# Mutating a minibinder against a bacterial HTH hxlR-type domain-containing protein

Target sequence: MSDPRLAEPKFPKIACVEDVEDAISILEGRWKMLIVAHLYGEPVLRFSELRRAIPQVSQKMLIQQLRGLEDDGVVMRTIYPQVPPKVEYQLTELGRGLGPVFLALLDWAQLRRASLGEGDVAEDESPGLQN

Starting binder, 65 residues: PTYYERYREKYRDESAQELSARAEAFAREGKEHEAFALFLILYMEKASPGEIQRAARRLREILAQ

Predicted structure:
């Protein structure tokens, strides 16, 4: 039992770090955020529609990434017993919370690029106008 | 077809600025899927990093309301 001097921790440092690590692990990987972003832009997607949206990903890798997202509670898979079977994916309510996260990361990524001198120095190259 | 696929074709000649304005309009109307699909087209195919940053920031602000 902690003494009274330690009864008022301002920040539970260990739990906070673990929460952030969990969030990062869900987003980790080449394809997970892009999959989430496409699912956020649609009510539901079939596997083939995800393949068309991300043609660079192999079928095996996409299955692996979707399974990870499902295990983490971000994505819900629904199988309709028909011939051939229809498999659909959608974000869970938890997964929908990642849409704003994706936008925040993109905002931050540009800030980082600007600090490294890689930002968009020619904001628009349209002829003749500055606004 | 998905919103992404429809809008990619429908708005293929629009600038990043025009597409961003459409995404904002959809977001203000509560059409979050449509707004985000337009944003993805902008991110994947149209915009410079600076345009992406500004569009992401604005869309996030609107969706937070």
């Amino acid at each position: 039992m902690s003494d009274p001097r330690l009864a008022e921790p301002k920040f539970p440092k260990i739990a906070c770090v673990e929460d952030v690590e969990d969030a990062i692990s869900i987003l980790e990987g080449r394809w997970k955020m892009l999959i989430v972003a496409h699912l956020y832009g649609e009510p539901v997607l079939r596997f083939s529609e995800l393949r068309r949206a991300i043609p660079q990903v192999s079928q095996k890798m996409l299955i692996q990434q979707l399974r990870g997202l499902e295990d983490d509670g971000v994505v819900m898979r629904t199988i309709y017993p028909q011939v051939p079977p229809k498999v659909e994916y959608q974000l869970t309510e938890l997964g929908r919370g990642l849409g704003p996260v994706f936008l925040a990361l993109l905002d931050w990524a540009q800030l980082r690029r600007a600090s490294l001198g890689e930002g968009d120095v020619a904001e628009d190259e349209s002829p003749g106008l500055q606004n | 077809p998905t919103y992404y696929e429809r809008y990619r074709e429908k708005y293929r000649d629009e600038s990043a600025q025009e597409l961003s304005a459409r995404a904002e309009a959809f977001a203000r109307e509560g059409k979050e899927h449509e707004a985000f699909a337009l944003f993805l087209i902008l991110y994947m195919e149209k915009a410079s990093p600076g345009e992406i940053q500004r569009a992401a920031r604005r869309l996030r602000e609107i969706l937070a309301q």

The site had a hydrophobic centre, where binder helix 3 lay across target A37, H38, Y40, F102 and L103. Binder helix 4 followed the target helix bearing L103, L106, D107 and Q110, while the binder's N-terminus met a more polar patch around target E42, E49 and R52.

Nothing was measured in a lab: all structures and outcomes here were computed. Mutations always refer to the binder.

## The polar patch and the start of helix 4

Trial 1 made E5Y in the starting design, replacing a glutamate that formed a salt bridge with target R52. Predicted binding was greatly reduced, and the binder could no longer be placed with confidence. Tyrosine has no negative charge to offer arginine, so the lost pairing was a likely cause.

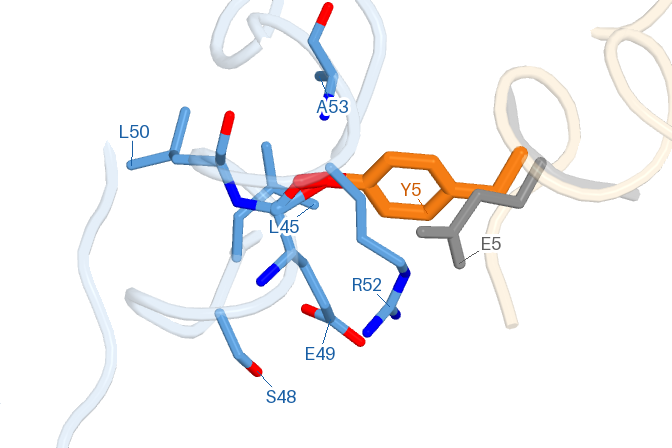
E5Y near target E49 and R52, with the old side chain in gray, the new one in orange and target residues in blue. Only one of the repeated predictions is pictured each time, with dashes for its possible hydrogen bonds; the text counts only contacts that most of the models share.

Trial 2 tested G50N, where glycine only grazed target Q110 and D120. Predicted binding was essentially unchanged, and glycine stayed. The asparagine rested against target D120, but this peripheral contact apparently added little.

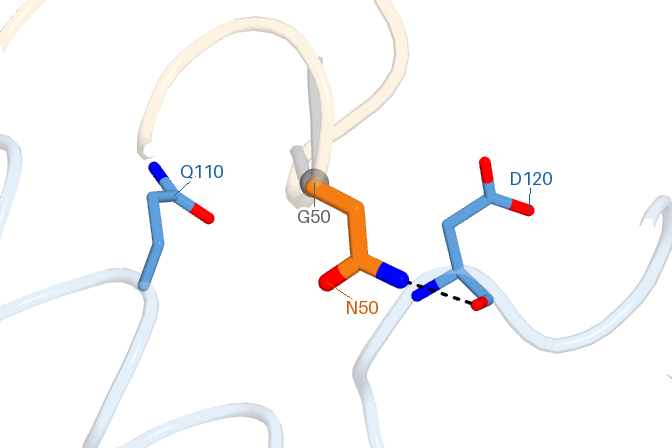
G50N beside target Q110 and D120.

Trial 3 was Y3Q+P49H. Binder Y3 lay against target E42 and P43, with a backbone hydrogen bond to E42, and binder P49 touched target R113. The pair gave a large predicted loss, with no reliable binding mode. Either the missing aromatic surface or the loss of a rigid proline at the start of helix 4 could have been responsible.

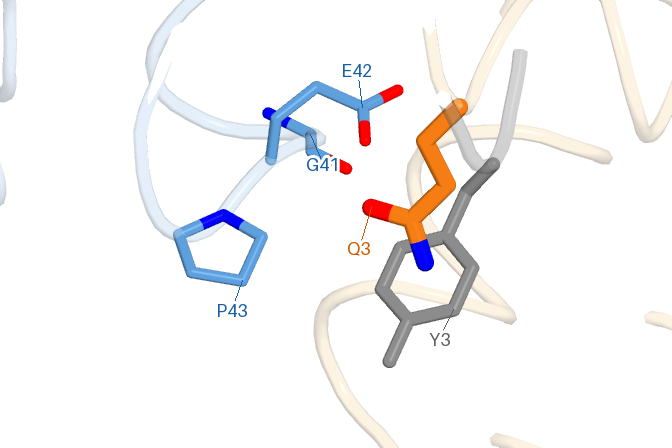
Y3Q near target E42 and P43, with the variant overlaid on the earlier design's pose.

Trial 4, E5Y+S48K, changed the partner of target R52 along with a loop serine that had no lasting target contact. Predicted affinity was far lower, and the binder's placement was uncertain. E5Y had done as much alone, so lysine evidently offered no rescue, though its own effect remained unknown.

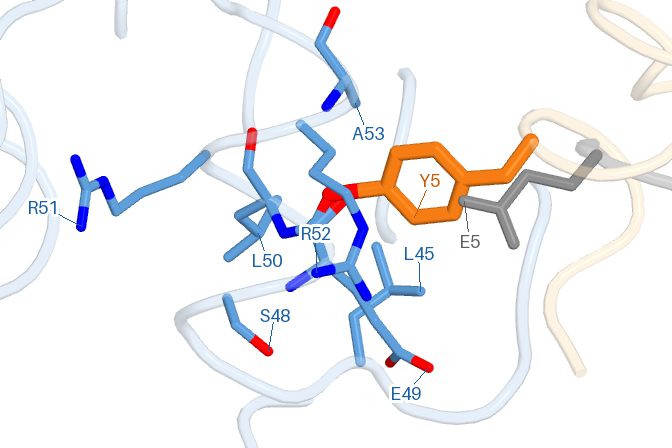
E5Y among target L45, E49, R52 and A53.

## Helix 3 and the hydrophobic centre

Trial 5 introduced F39L+M44R. Binder F39 contacted target L103 and L106, and binder M44 contacted target L34. Predicted binding improved, making this the running best. Binder L39 kept the contact with target L103. Binder R44 still touched target L34 and added hydrogen bonds to target H38 and the A53 backbone. Arginine's long stem and polar tip plausibly suited this mixed surface, but neither mutation was tested alone.

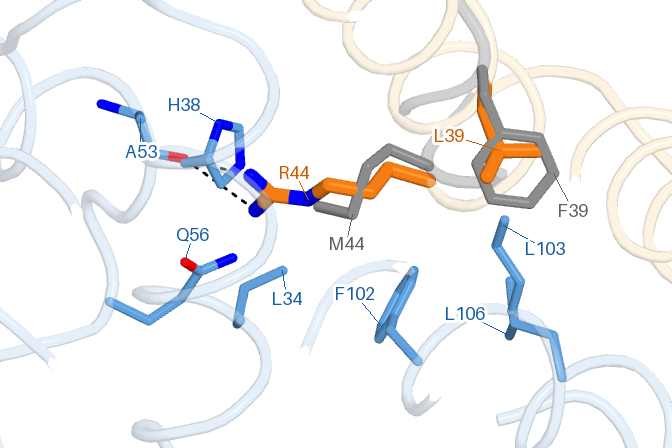
F39L+M44R with target L34, H38, A53, L103 and L106.

Trial 6 tried Y4S+F36L+A37K. Binder Y4 touched target H38 and made a backbone hydrogen bond to target E42. Binder F36 sat among target A37, Y40, G41, G99, F102 and L103, while the binder's own A37 skimmed target G41 and E42. The combination was computed to be highly unfavorable and left no trustworthy pose. Shrinking two aromatics may have opened gaps, or the lysine may have crowded the interface.

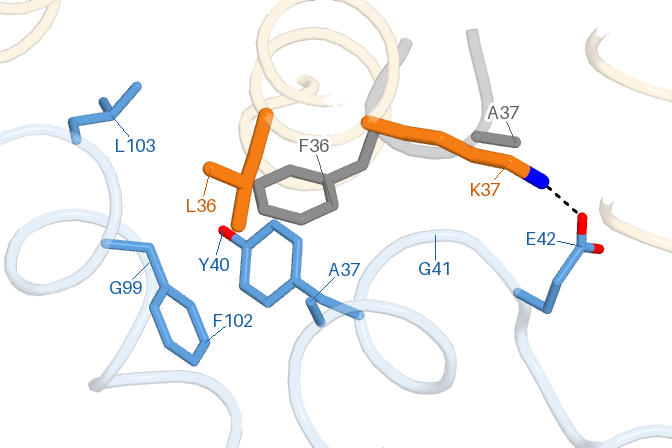
F36L+A37K near target Y40, G41, E42, F102 and L103.

Trial 7 made L40M+E45D+A55L. Binder L40 lay against target A37, H38 and F102, and the other two positions had no consistent target contact. Predicted affinity was higher, and all three mutations were carried forward. Methionine kept leucine's partners, but nearby contacts shifted. Binder Y4 reached target A53, binder L39 traded target L103 for F102, and binder E5 came near the like-charged target E49. Binder Y43 and R44 lost target F102 and L34, respectively. Flexible methionine may have let the helix settle differently, although the other mutations could have contributed indirectly.

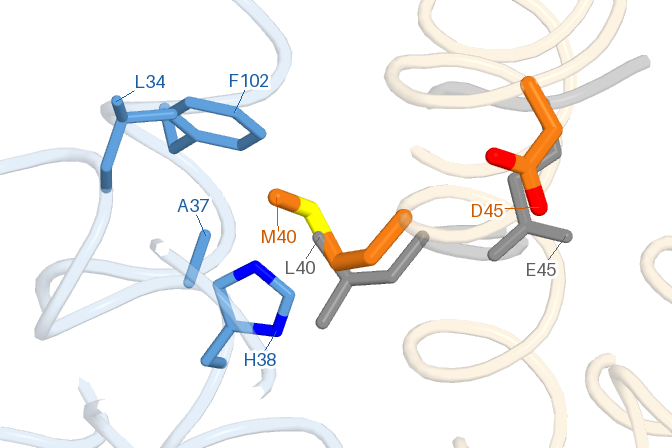
L40M+E45D with target L34, A37, H38 and F102.

## Helix 4 along target L106

Trial 8 put A56I at an alanine facing target L103 and L106. This was predicted to impair binding severely. Isoleucine additionally reached target D107, but binder L39, Y43 and I52 lost their respective contacts with target F102, L34 and L106. The bulky, beta-branched side chain probably wedged closely fitting helices apart.

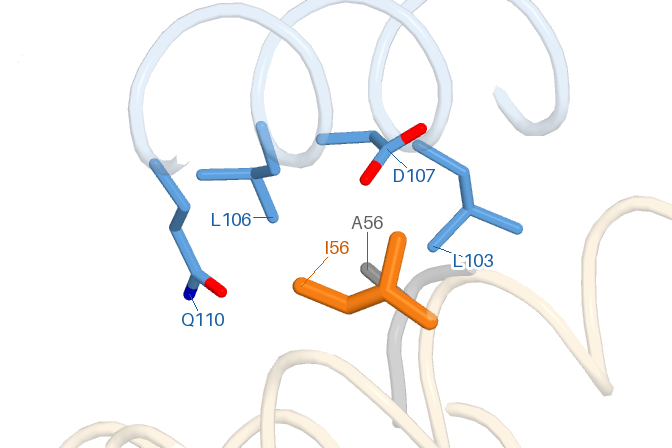
A56I facing target L103, L106 and D107.

Trial 9, I52Y, replaced another residue resting on target L106. A large predicted loss followed. Tyrosine left L106 to touch and hydrogen-bond with target Q110, and binder Y43 lost target L34. The ring seemed too large for the original spot, and the new polar contact apparently did not repay the lost hydrophobic one.

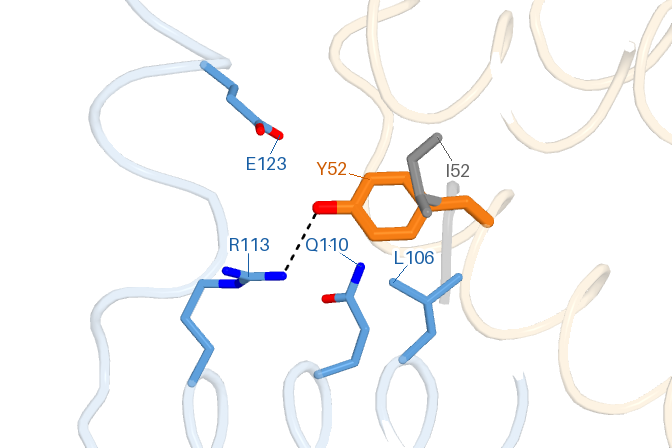
I52Y near target L106, Q110 and R113.

## Helix 3 and the binder's N-terminus

Trial 10 combined F36Y+R44I+S48T. Binder F36 occupied the pocket lined by target A37, Y40, G99, F102 and L103. In the running best, R44 touched target P55 and hydrogen-bonded to the target R52 backbone, while binder S48 had no regular partner. Predicted binding fell sharply. The tyrosine retained only target Y40, and the isoleucine merely brushed target H38. A hydroxyl is costly to bury in a nonpolar pocket, and isoleucine cannot make arginine's hydrogen bonds, so either could explain the result.

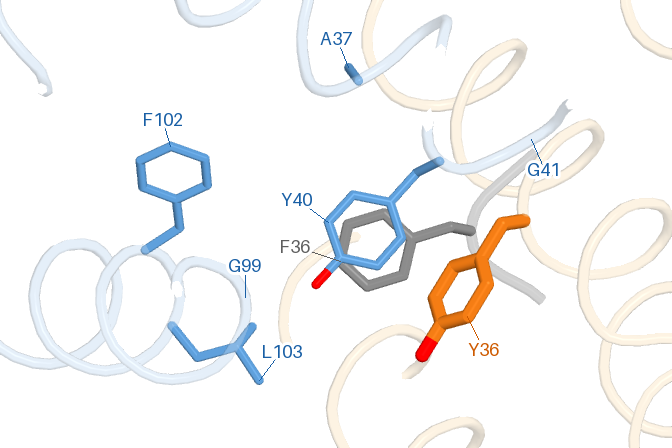
F36Y among target A37, Y40, G99, F102 and L103.

Trial 11 was Y3I+L39F+M40L. Binder Y3 covered target E42 and P43, L39 met target F102 and L106, and M40 met target A37, H38 and F102. Predicted affinity came out much lower. Binder I3 kept the backbone hydrogen bond but lost target P43. Binder L40 lost target F102, while F39 added target L103. Since two of these mutations restored starting residues, undoing earlier gains may have mattered alongside the loss of the ring against proline.

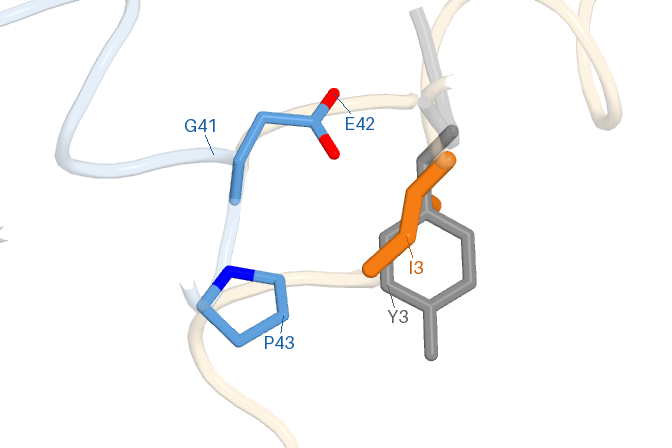
Y3I beside target G41, E42 and P43.

Trial 12 tested T2S+M40L+R44Y. Binder T2 touched target E42, L45 and E49, M40 spanned target A37, H38 and F102, and R44 engaged target P55 and the R52 backbone. Predicted binding was reduced, though less steeply than in the preceding trial. Serine kept only target E42, leucine again missed target F102, and tyrosine turned to target H38, hydrogen-bonding with it. The smaller side chains at positions 2 and 40 may have given up more than the tyrosine supplied.

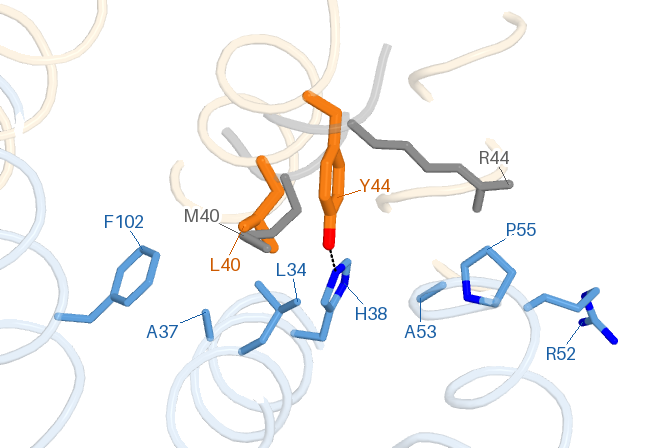
M40L+R44Y with target H38, R52, P55 and F102.

Trial 13 made T2D+A47L, changing the threonine that met target E42, L45 and E49 and a loop alanine with no persistent target contact. It was computed to be strongly unfavorable, and no dependable pose emerged. Repulsion between aspartate and the two target glutamates was a reasonable suspect, though A47L could not be excluded.

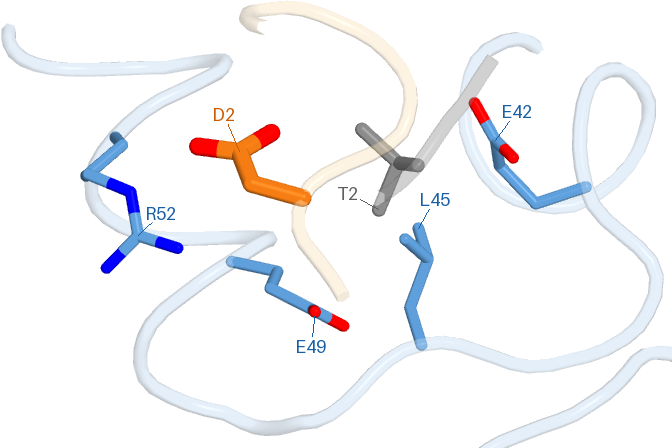
T2D near target E42, L45 and E49, with the variant superimposed on the earlier design's pose.

## The target helix bearing L103, and the E42 loop

Trial 14 tried I52L at a position in contact with target L106. The result was a predicted gain, and this variant became the running best. Leucine touched the same target residue, while binder E5 no longer sat close to target E49. The local contacts did not explain the gain, but leucine's different branching or greater helix propensity may have helped.

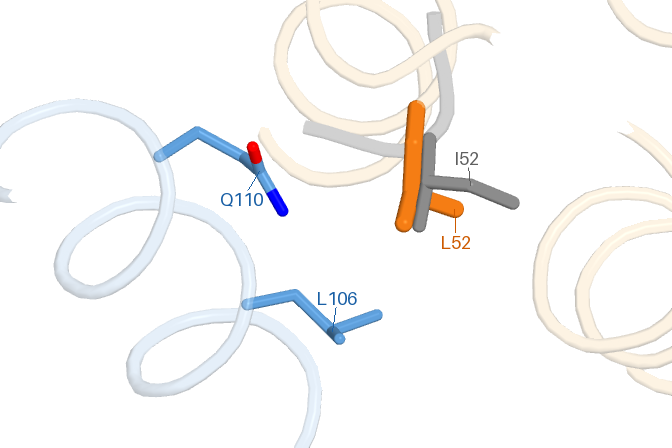
I52L beside target L106 and Q110.

Trial 15 introduced Y3R+H33R+L39F. Binder Y3 and H33 both lay on target E42 and P43, with H33 also touching target G41 and hydrogen-bonding to the target Y40 backbone. Binder L39 contacted target F102, L103 and L106. Together the mutations were predicted to impair binding greatly. Both arginines found hydrogen bonds to the target backbone, but binder R3 lost tyrosine's packing, and binder R33 gave up the Y40 bond and approached target R96. Lost packing and charge repulsion were plausible causes, while position 39 kept the same partners.

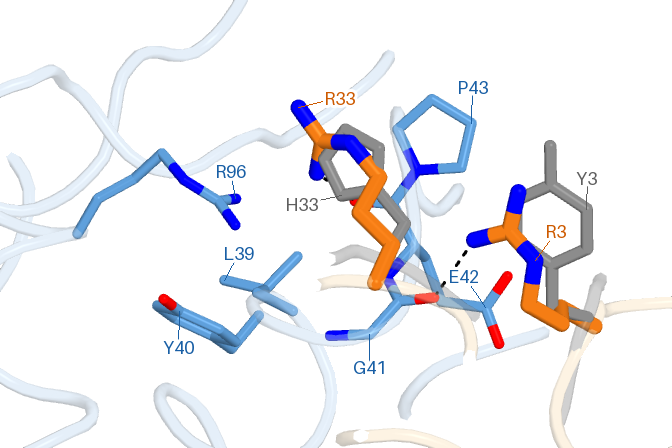
Y3R+H33R around target Y40, E42, P43 and R96.

Trial 16 was A56F+R57K. Binder A56 sat against target L103 and L106, and binder R57 formed a salt bridge with target D107. Predicted affinity dropped a long way. Phenylalanine kept only target L106, lysine hardly reached D107, and binder Q53 lost its hydrogen bond to that aspartate. Binder L39 also lost target F102 and L106. As with A56I, bulk at position 56 may have pushed the helices apart, with the shorter lysine possibly adding to the damage.

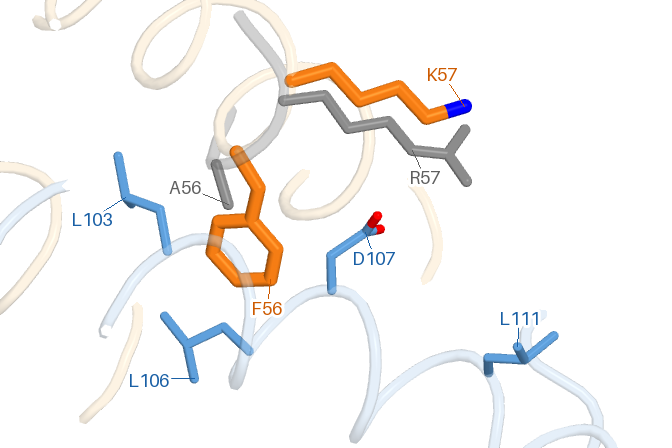
A56F+R57K facing target L103, L106 and D107.

Trial 17, F36E+L59F, changed the ring in the pocket around target Y40 and F102 and a leucine touching target L103. Predicted binding was heavily reduced, and the binder had no well-defined placement. Burying a carboxylate among nonpolar residues was the likeliest problem, although L59F was not tested separately.

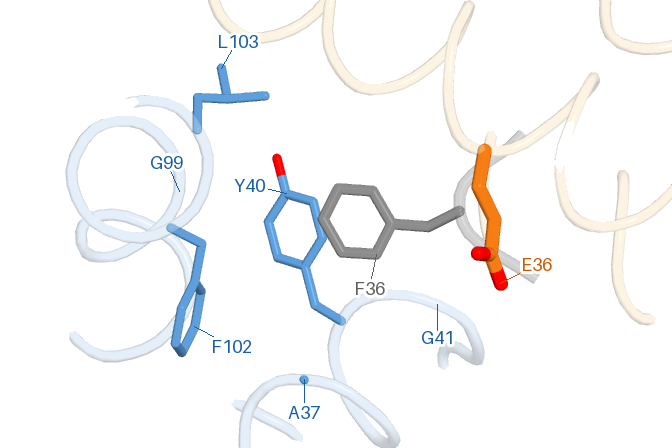
F36E among target A37, Y40, F102 and L103.

## The interface as a whole

The best design came from trial 14 and carried F39L+L40M+M44R+E45D+I52L+A55L. Its predicted binding was much improved over the start, and its interface was modelled with confidence.

Final binder: PTYYERYREKYRDESAQELSARAEAFAREGKEHEAFALLMILYRDKASPGELQRLARRLREILAQ

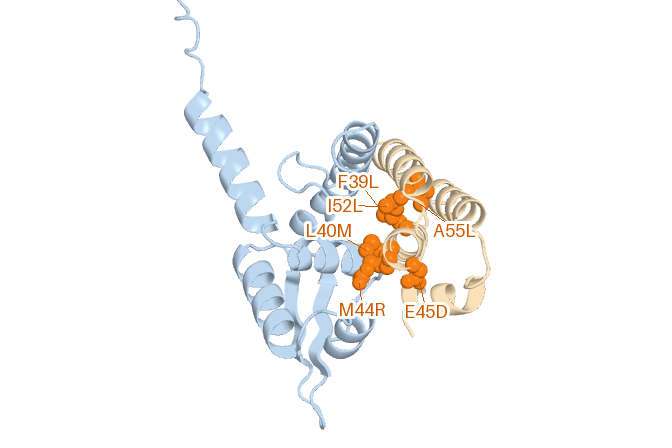
The final complex, with the target in pale blue, the binder in pale orange and side chains that differ from the start as orange spheres.

At the centre, the predictions favored a closely fitted hydrophobic face: binder F36 in the pocket, with L39 and M40 over target F102. Beside it, they favored a design with R44, whose hydrogen bonds ended up on target Q56 and the A53 backbone. All of these preferences came from combined mutations. On helix 4, single mutations gave cleaner evidence for leucine at 52 and a small residue at 56, both against target L106, with binder Q53 and R57 holding target D107 nearby.

At the polar patch, the favored designs kept binder T2, the rings of Y3, Y4 and H33, and an acidic E5 opposite target R52. The predictions argued against bulk at binder position 56 and tyrosine at 5 or 52. More tentatively, they also disfavored polar groups at 36, negative charge at 2 and positive charge at 33.